# Tuning a minibinder against chloramphenicol acetyltransferase

The target is chloramphenicol acetyltransferase, a bacterial enzyme that inactivates the antibiotic chloramphenicol. The site is a surface of neighbouring strands and loops, where hydrophobic side chains lie among charged ones. Every structure and binding outcome here is a computational estimate, and none has been measured.

Target sequence: MEFEIADMELMGENVKPRLKRCGDGVRIYPLAKLAFPHVIELGSHCRIRDFVFIFAGKGVVIGEYSDMQPHSVIWGGGTTIIGDRVSVGPGTVLLSAVYSHAKGLKMVDGLEEGSSEALYGTLVIKDDVYIGANCSLMPNIVIGEGAVIGAGSFVNKDVDPWTIVAGSPARKINMRPK

Starting binder, 70 residues: GLKELLEEVKRMTREQRAKVLKRLGIDVERLFDQLSDKEIERLTELLITSDYRNNNSEEVERIVREVASQ

Modelled complex:
């Protein structure tokens, strides 16, 4: 009998054959974990560093030359699109879903069907975005091209292109110099 | 199969793809004007792939064909 390792048990470069698409020069560090690899697309020259955890949910796209720095996370079970040349700082969490707060619903997974409800969404991060360390980005927002998110920020609204935001909740603090 | 459905998505308008996304649980209505045609196409293909492989292939096929006929 042929032994086959489950997708959830693969780490690092071993996941590459399972990815929906893997560009040239992709580096997946040995302690990175990518769950549901069949709906993950990695553009050429991406770096997925140690301790990165990607739960792809319904799909993740990461563009070319983008860098998921150590301990950054994609979570939530929805969809996430990250453009080209994006830096995701250490410890930053990118969320694509939350649980419903509706009366009578619980907010954990694994319960009897119907006792909780995930609110799936999409998080979009355009090209040339820099996200500092330890940020939290909520689903159903767009981070515009060239934006900068200062370390420690909570981002629950769209960010205009070429804009610097920071804080919890994040607010515009400047325009990005060219 | 799945390959056929993905080819159908390539022939859809961006509005049709958004309908498929919504039927499969991902509402992009608020973000629609900020997403490129390519981004919407990629999202739709990923969602179809995910649901098809999670024992939902008949529902996915029904939704894609219904939307394509509109």
């Amino acid at each position: 009998m042929e032994f086959e390792i489950a997708d959830m048990e693969l780490m690092g470069e071993n996941v590459k054959p399972r990815l929906k698409r893997c560009g040239d020069g992709v580096r997946i560090y040995p302690l990175a974990k990518l769950a549901f690899p069949h709906v993950i697309e990695l553009g050429s020259h991406c770096r997925i560093r140690d301790f990165v955890f990607i739960f792809a949910g319904k799909g993740v796209v990461i563009g070319e030359y983008s860098d998921m720095q150590p301990h950054s996370v994609i979570w939530g079970g929805g969809t996430t699109i990250i453009g080209d040349r994006v830096s995701v700082g250490p410890g930053t969490v990118l969320l694509s879903a939350v649980y419903s707060h509706a009366k009578g619903l619980k907010m954990v997974d694994g319960l009897e069907e119907g006792s909780s409800e995930a609110l799936y969404g999409t998080l979009v991060i355009k090209d040339d975005v820099y996200i500092g360390a330890n940020c939290s980005l909520m689903p159903n927002i767009v981070i515009g091209e060239g934006a900068v998110i200062g370390a420690g920020s909570f981002v629950n609204k769209d960010v205009d292109p070429w804009t610097i935001v920071a804080g919890s909740p994040a607010r515009k603090i400047n325009m990005r110099p060219k | 199969g799945l390959k056929e459905l993905l080819e159908e998505v390539k022939r859809m308008t961006r509005e049709q793809r958004a309908k498929v996304l919504k039927r499969l649980g991902i509402d992009v209505e608020r973000l629609f004007d900020q997403l490129s045609d390519k981004e919407i196409e990629r999202l739709t293909e990923l969602l179809i792939t995910s649901d098809y492989r999670n024992n939902n292939s008949e529902e996915v096929e029904r939704i894609v064909r219904e939307v394509a006929s509109q």

The binder meets the site mainly through its third helix and the loop leading into it. Each round applies one or more swaps to the reference, meaning the best design so far, and compares the two. Swaps always refer to binder residues.

## Round 1: Q34L/R42E

Against the target, the Q34L/R42E form is predicted to perform far worse than the reference. Loop residue Q34 packs against target V142 and hydrogen-bonds to target D158 and, through a backbone bond, K126. R42, in helix 3, forms a salt bridge with target E41 but lies near the like-charged target R21.

The variant has no reliable bound model. Leucine cannot make a side-chain hydrogen bond, and glutamate would repel E41, so either swap could be responsible. Both are dropped.

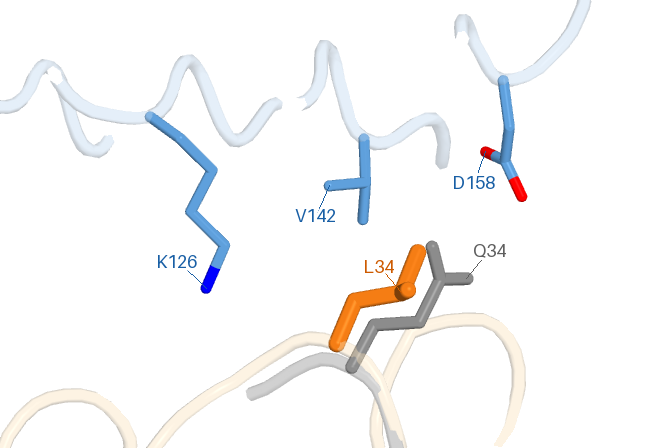
Q34L laid onto the reference pose near target K126, V142 and D158, with the old side chain gray, the new one orange and target residues blue. Each close-up shows one of several predicted models, with close polar atoms joined by dashes; only those that persist from model to model count as bonds in the text.

## Round 2: L35K

Variant L35K is modelled as a compromised binder. Loop residue L35 rests on target V124, but with lysine there the complex cannot be placed with confidence. A charge probably suits this hydrophobic contact poorly. Leucine stays.

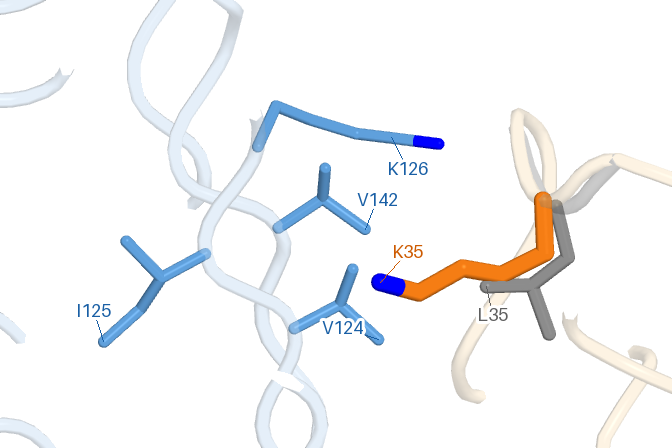
L35K overlaid on the reference pose beside target V124, I125, K126 and V142.

## Round 3: L35F

If the binder undergoes L35F, its complex is expected to form far less readily, and the swap is dropped. No dependable pose replaces leucine's contact with target V124. Phenylalanine is hydrophobic too, so the position seems to need a particular size and shape as well.

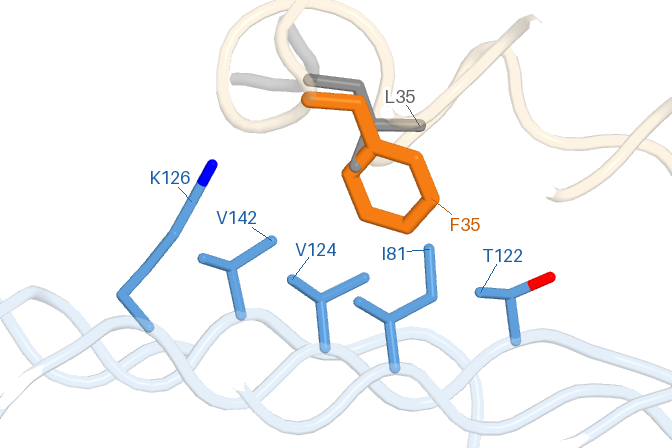
L35F overlaid on the reference pose among target I81, T122, V124, K126 and V142.

## Round 4: E39Q/L43Y

Here's the takeaway for E39Q/L43Y: predicted binding deteriorates sharply. Both positions are in helix 3. E39 lies against target I81 and pairs with target K126, while L43 nestles among target T79, I81 and T122.

The variant's placement is uncertain. Glutamine removes the charge needed for a salt bridge, and tyrosine may crowd leucine's space, but the effects cannot be separated. Neither swap is kept.

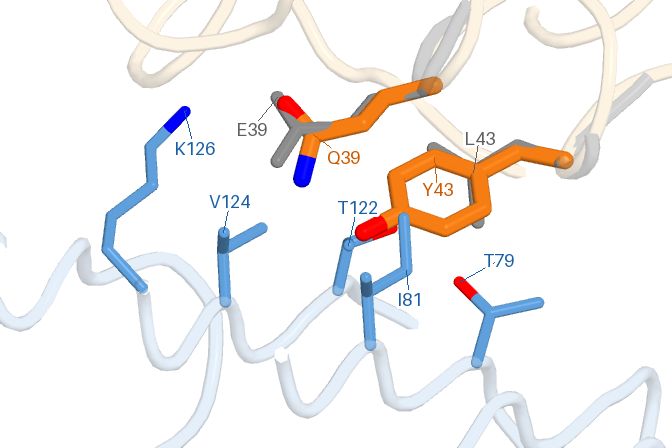
L43Y and E39Q overlaid on the reference pose near target T79, I81, T122, V124 and K126.

## Round 5: E39R/R53H

The E39R/R53H form is computed to perform far worse than the reference, and is discarded. R53, in helix 3, only grazes target H38, whereas E39 holds the salt bridge to target K126. Putting arginine next to that lysine is the likelier problem, although the variant gives no trustworthy pose to check this against.

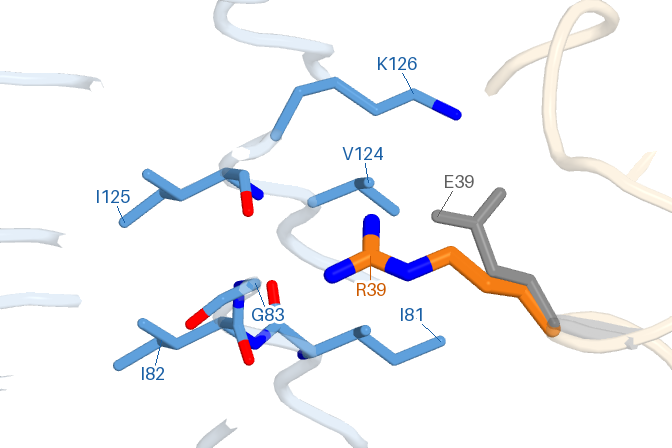
E39R overlaid on the reference pose near target I81, V124 and K126.

## Round 6: L24Q/R30Y

Variant L24Q/R30Y is predicted to be a weaker binder. L24, in helix 2, brushes target K58. Loop residue R30 hydrogen-bonds to the backbone of target N140 and forms a salt bridge with target D158. Tyrosine cannot supply that charge, but with paired swaps and no clear bound arrangement, the cause stays open. The reference stands.

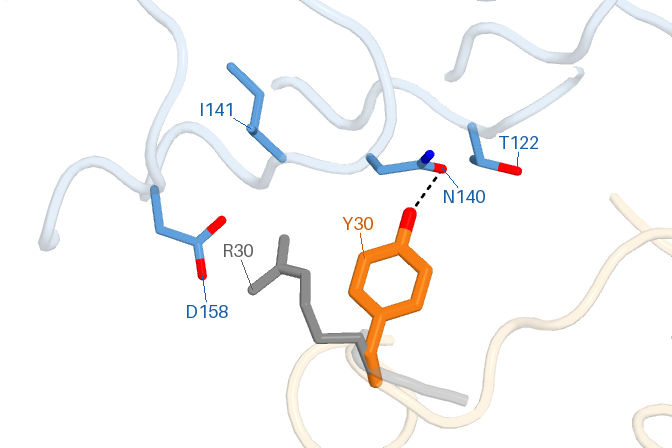
R30Y with target T122, N140, I141 and D158.

## Round 7: R30K/R42N

With R30K/R42N, the complex is expected to form less readily, and its geometry is unresolved. Lysine keeps the charge that R30 offers target D158, but has less reach and fewer hydrogen-bond donors. Asparagine at 42 gives up the salt bridge to target E41. Either loss could matter, and both arginines remain.

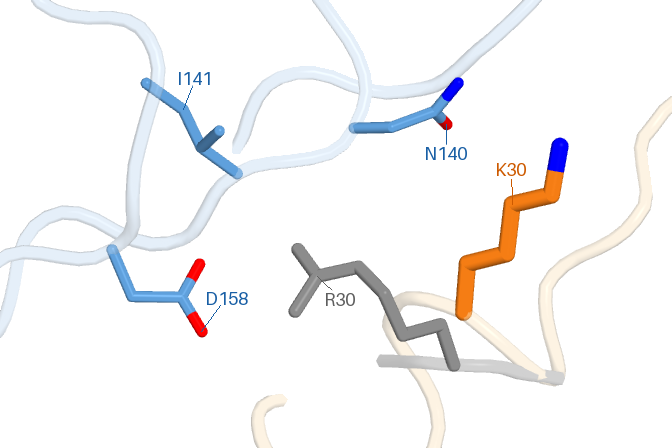
R30K overlaid on the reference pose beside target N140, I141 and D158.

## Round 8: L35D/L46W

For L35D/L46W, modelled binding falls steeply, and both swaps are dropped. L46, in helix 3, fits among target K20, V39, E41 and G59, where tryptophan may be too bulky. Aspartate at 35 would bring a charge against target V124. No convincing pose emerges to tell these possibilities apart.

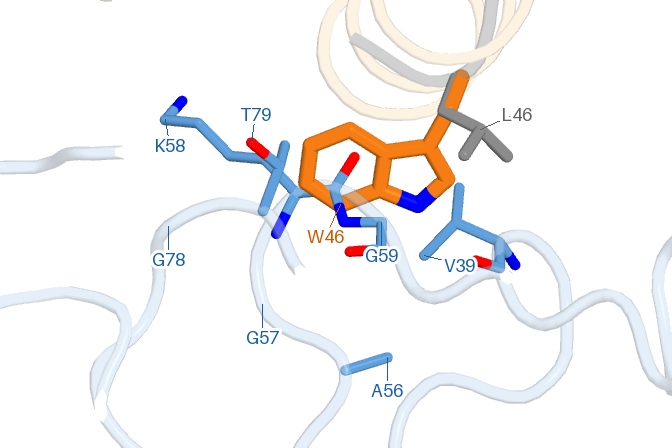
L46W overlaid on the reference pose near target V39, K58, G59 and T79.

## Round 9: L31I

The L31I form is predicted to perform better than the reference. In the loop, L31 packs against target N140 and I141, whereas I31 contacts target T122 and V142. Isoleucine has the same volume and hydrophobicity as leucine but branches closer to the backbone, which plausibly fits this patch of strands better. L31I joins the reference.

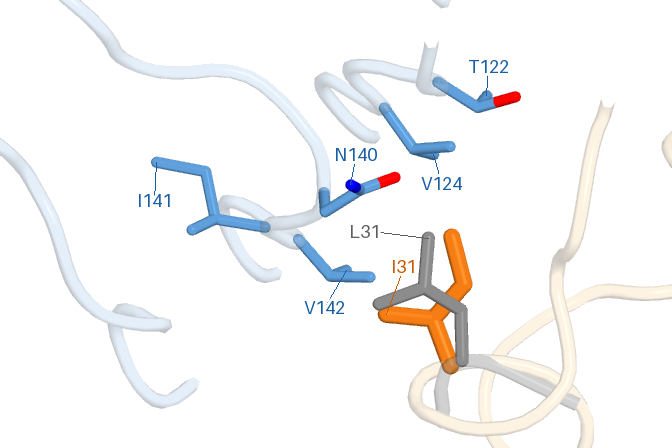
L31I among target T122, V124, N140, I141 and V142.

## Round 10: L46A/S50L

Variant L46A/S50L is modelled as a severely compromised binder. Alanine would remove most of the side chain that L46 lays against target V39 and its neighbours. A helical turn away, leucine adds bulk where the small S50 touches target K58. A gap, crowding or both could explain why no credible complex results. Neither swap is kept.

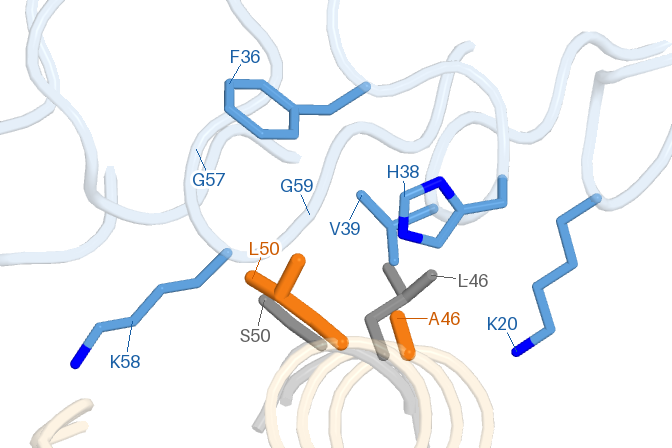
L46A and S50L near target K20, H38, V39, K58 and G59.

## Round 11: F32Y

If the binder undergoes F32Y, its complex is expected to form about as readily. Neither ring makes lasting contact with the target from this loop position, so the added hydroxyl seems to matter little. Binder R42 picks up packing against target V61 without evident benefit. The swap is not adopted.

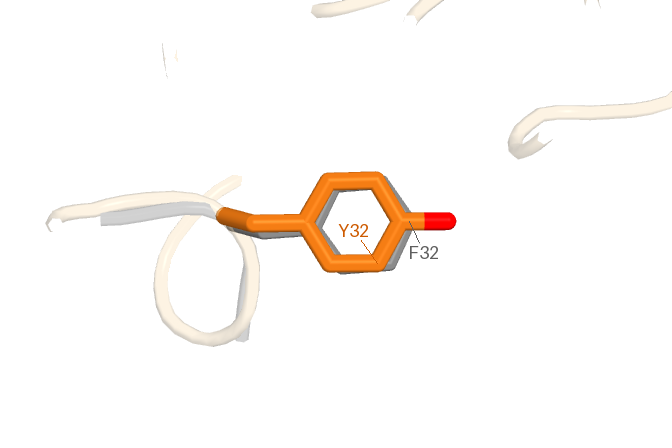
F32Y, with no target residue close enough to draw.

## Round 12: V9S/L47V

The takeaway for V9S/L47V is that predicted binding improves greatly. Position 9, in helix 1, has no consistent target contact before or after. Position 47, in helix 3, packs against target K58 as either leucine or valine.

The contact changes lie elsewhere. Binder L24 gains a backbone hydrogen bond to K58, and binder I26 trades target Y120 for G78. The binder may be settling differently around the K58 loop, but neither swap is tested alone, so neither can take the credit. Both enter the reference, alongside L31I.

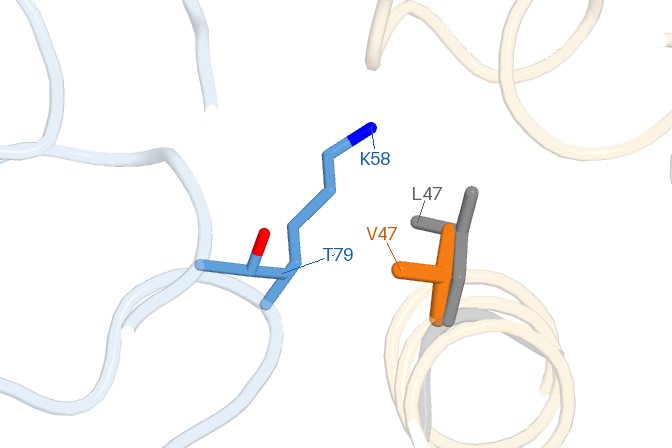
L47V beside target K58 and T79.

## Round 13: K3R/E59K

The K3R/E59K form is computed to perform on a par with the reference. Positions 3 and 59, in helices 1 and 4, stay clear of the target, which probably explains why even a charge reversal is tolerated. Binder L43 loses its contact with target T122 at no apparent cost. The reference is unchanged.

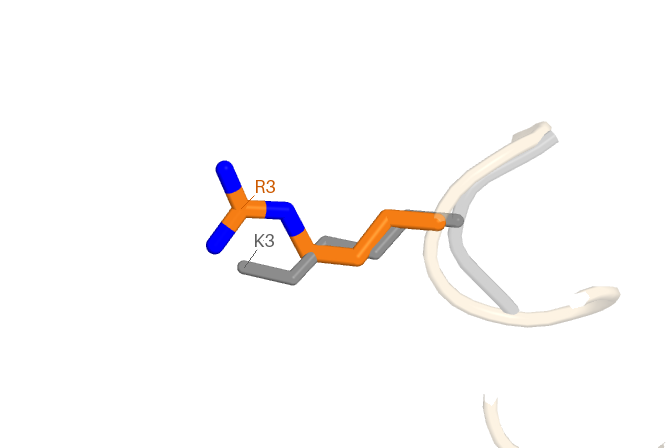
K3R, with no target residue within drawing range.

## Round 14: G25K/E39Q

Variant G25K/E39Q is predicted to be a poorer binder, and is set aside. In the loop, lysine turns G25's glancing contact with target Y120 into packing. Q39, however, loses the salt bridge to target K126 and only skims target I81.

Binder I31 also parts from target I141, Q34 from D158, and L43 from T122. The missing salt bridge may loosen this region, though replacing a flexible glycine could also disturb the loop.

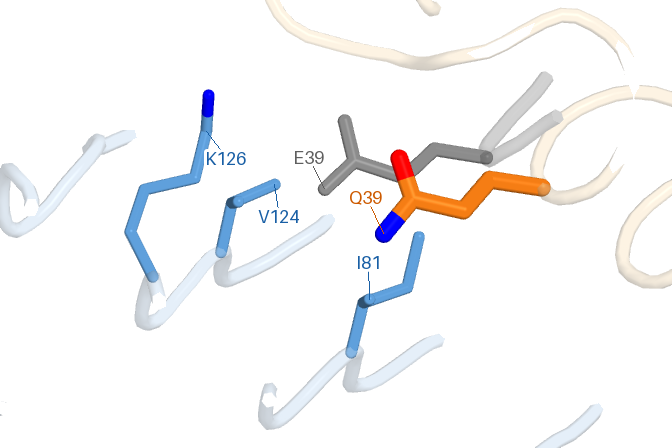
E39Q beside target I81, V124 and K126.

## Round 15: E39Y

After E39Y, the complex is expected to form less readily, so glutamate stays. Tyrosine still packs against target I81 but cannot form the salt bridge to target K126. Binder L43 again leaves target T122, although that loss is harmless in round 13. This lone swap points to the negative charge at 39, in agreement with the glutamine and arginine variants.

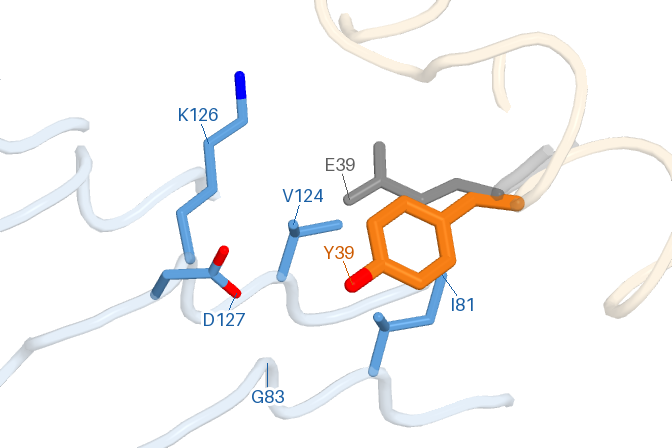
E39Y near target I81, G83, V124, K126 and D127.

## Round 16: E59K

For E59K, predicted binding holds steady. Neither side chain engages the target from helix 4, and the interface contacts are unchanged. Charge here appears unimportant, and the swap is not carried forward.

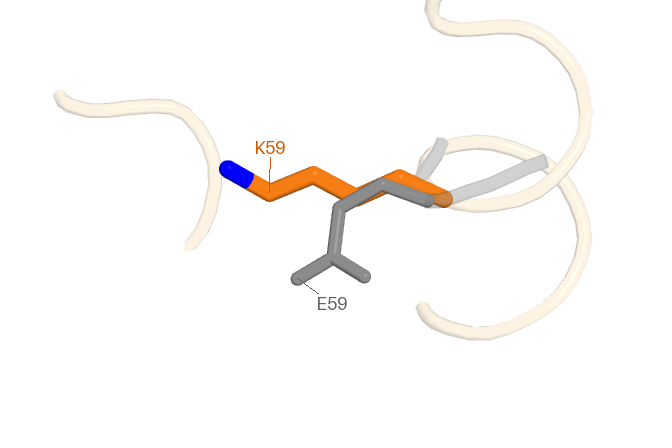
E59K, with no target residue near enough to show.

## Round 17: K3R/F32Y

The K3R/F32Y form is modelled as performing about as well as the reference. Both swaps are conservative and lie off the interface. Binder R42 again reaches target V61 with no clear advantage, and the reference stands.

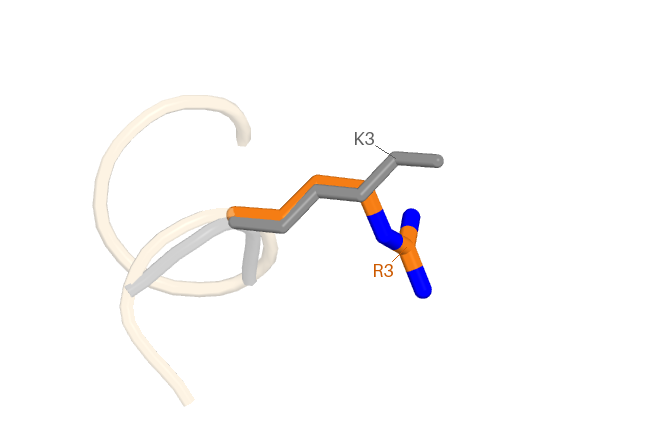
K3R, with no target residue close enough to appear.

## Round 18: S50V

Variant S50V is predicted to be a much weaker binder, and is dropped. Serine in helix 3 touches target K58, while valine reaches target V39 as well. Binder I26 regains target Y120 and R42 meets V61, but L46 loses target E41.

The added contacts do not explain so large a decline. A larger hydrophobic side chain may push the helix out of its best seating, which would also fit the variant containing S50L.

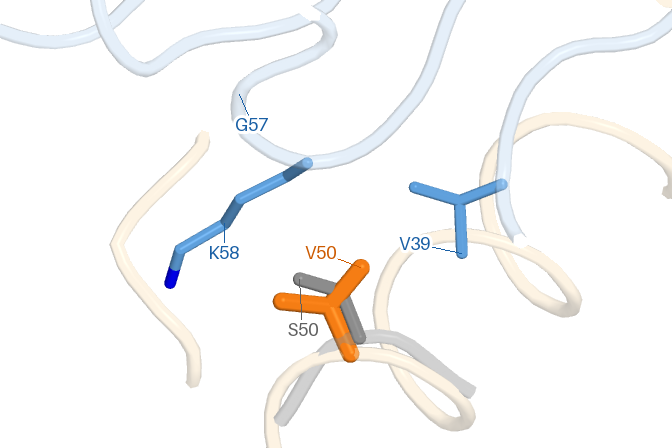
S50V beside target V39, G57 and K58.

## The overall best design

The best design is the round 12 reference, V9S/L31I/L47V. It has a confidently modelled interface and is predicted to bind far better than the starting binder.

Final sequence: GLKELLEESKRMTREQRAKVLKRLGIDVERIFDQLSDKEIERLTELVITSDYRNNNSEEVERIVREVASQ

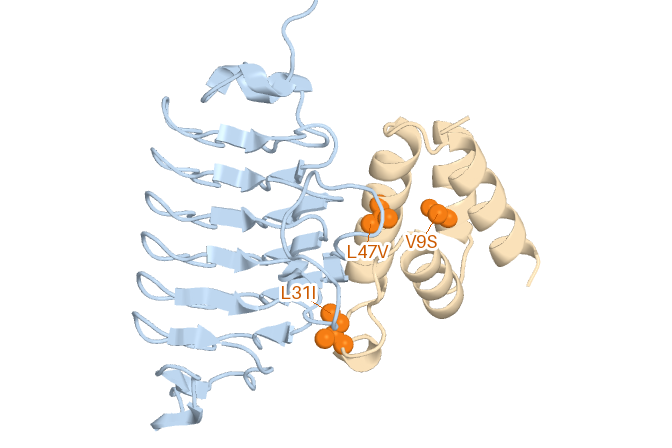
The whole final complex, with the target pale blue, the binder pale orange and the side chains that differ from the start as orange spheres.

## What this target wants from a binder

The predictions favor closely fitting aliphatic side chains along the target's strands. Binder I31 covers target T122, I141 and V142, L35 sits on V124, and L43 meets T79, I81 and T122. Binder L46 lies against target K20, V39, E41 and G59. Isoleucine is preferred to leucine at 31, and leucine to lysine or phenylalanine at 35. The case for L43 and L46 rests on paired swaps.

Among polar contacts, the best supported is an acidic residue at binder position 39, facing target K126. The models also retain binder Q34 against target K126 and D158, and R42 against E41, although neither is tested alone. Binder R30's initial bonds are absent from the final interface, so its role is uncertain.

Target K58 is a hub, engaged by binder L24's backbone, by packing from I26, V47 and S50, and by a salt bridge from D51. The predictions favor small, polar serine at 50, and valine at 47 when accompanied by serine at 9. They tolerate the swaps tried at 3, 32 and 59 without rewarding them. They argue against removing the charge at 39, placing charges or aromatic rings at the leucine contacts, and enlarging position 50 for the sake of extra packing.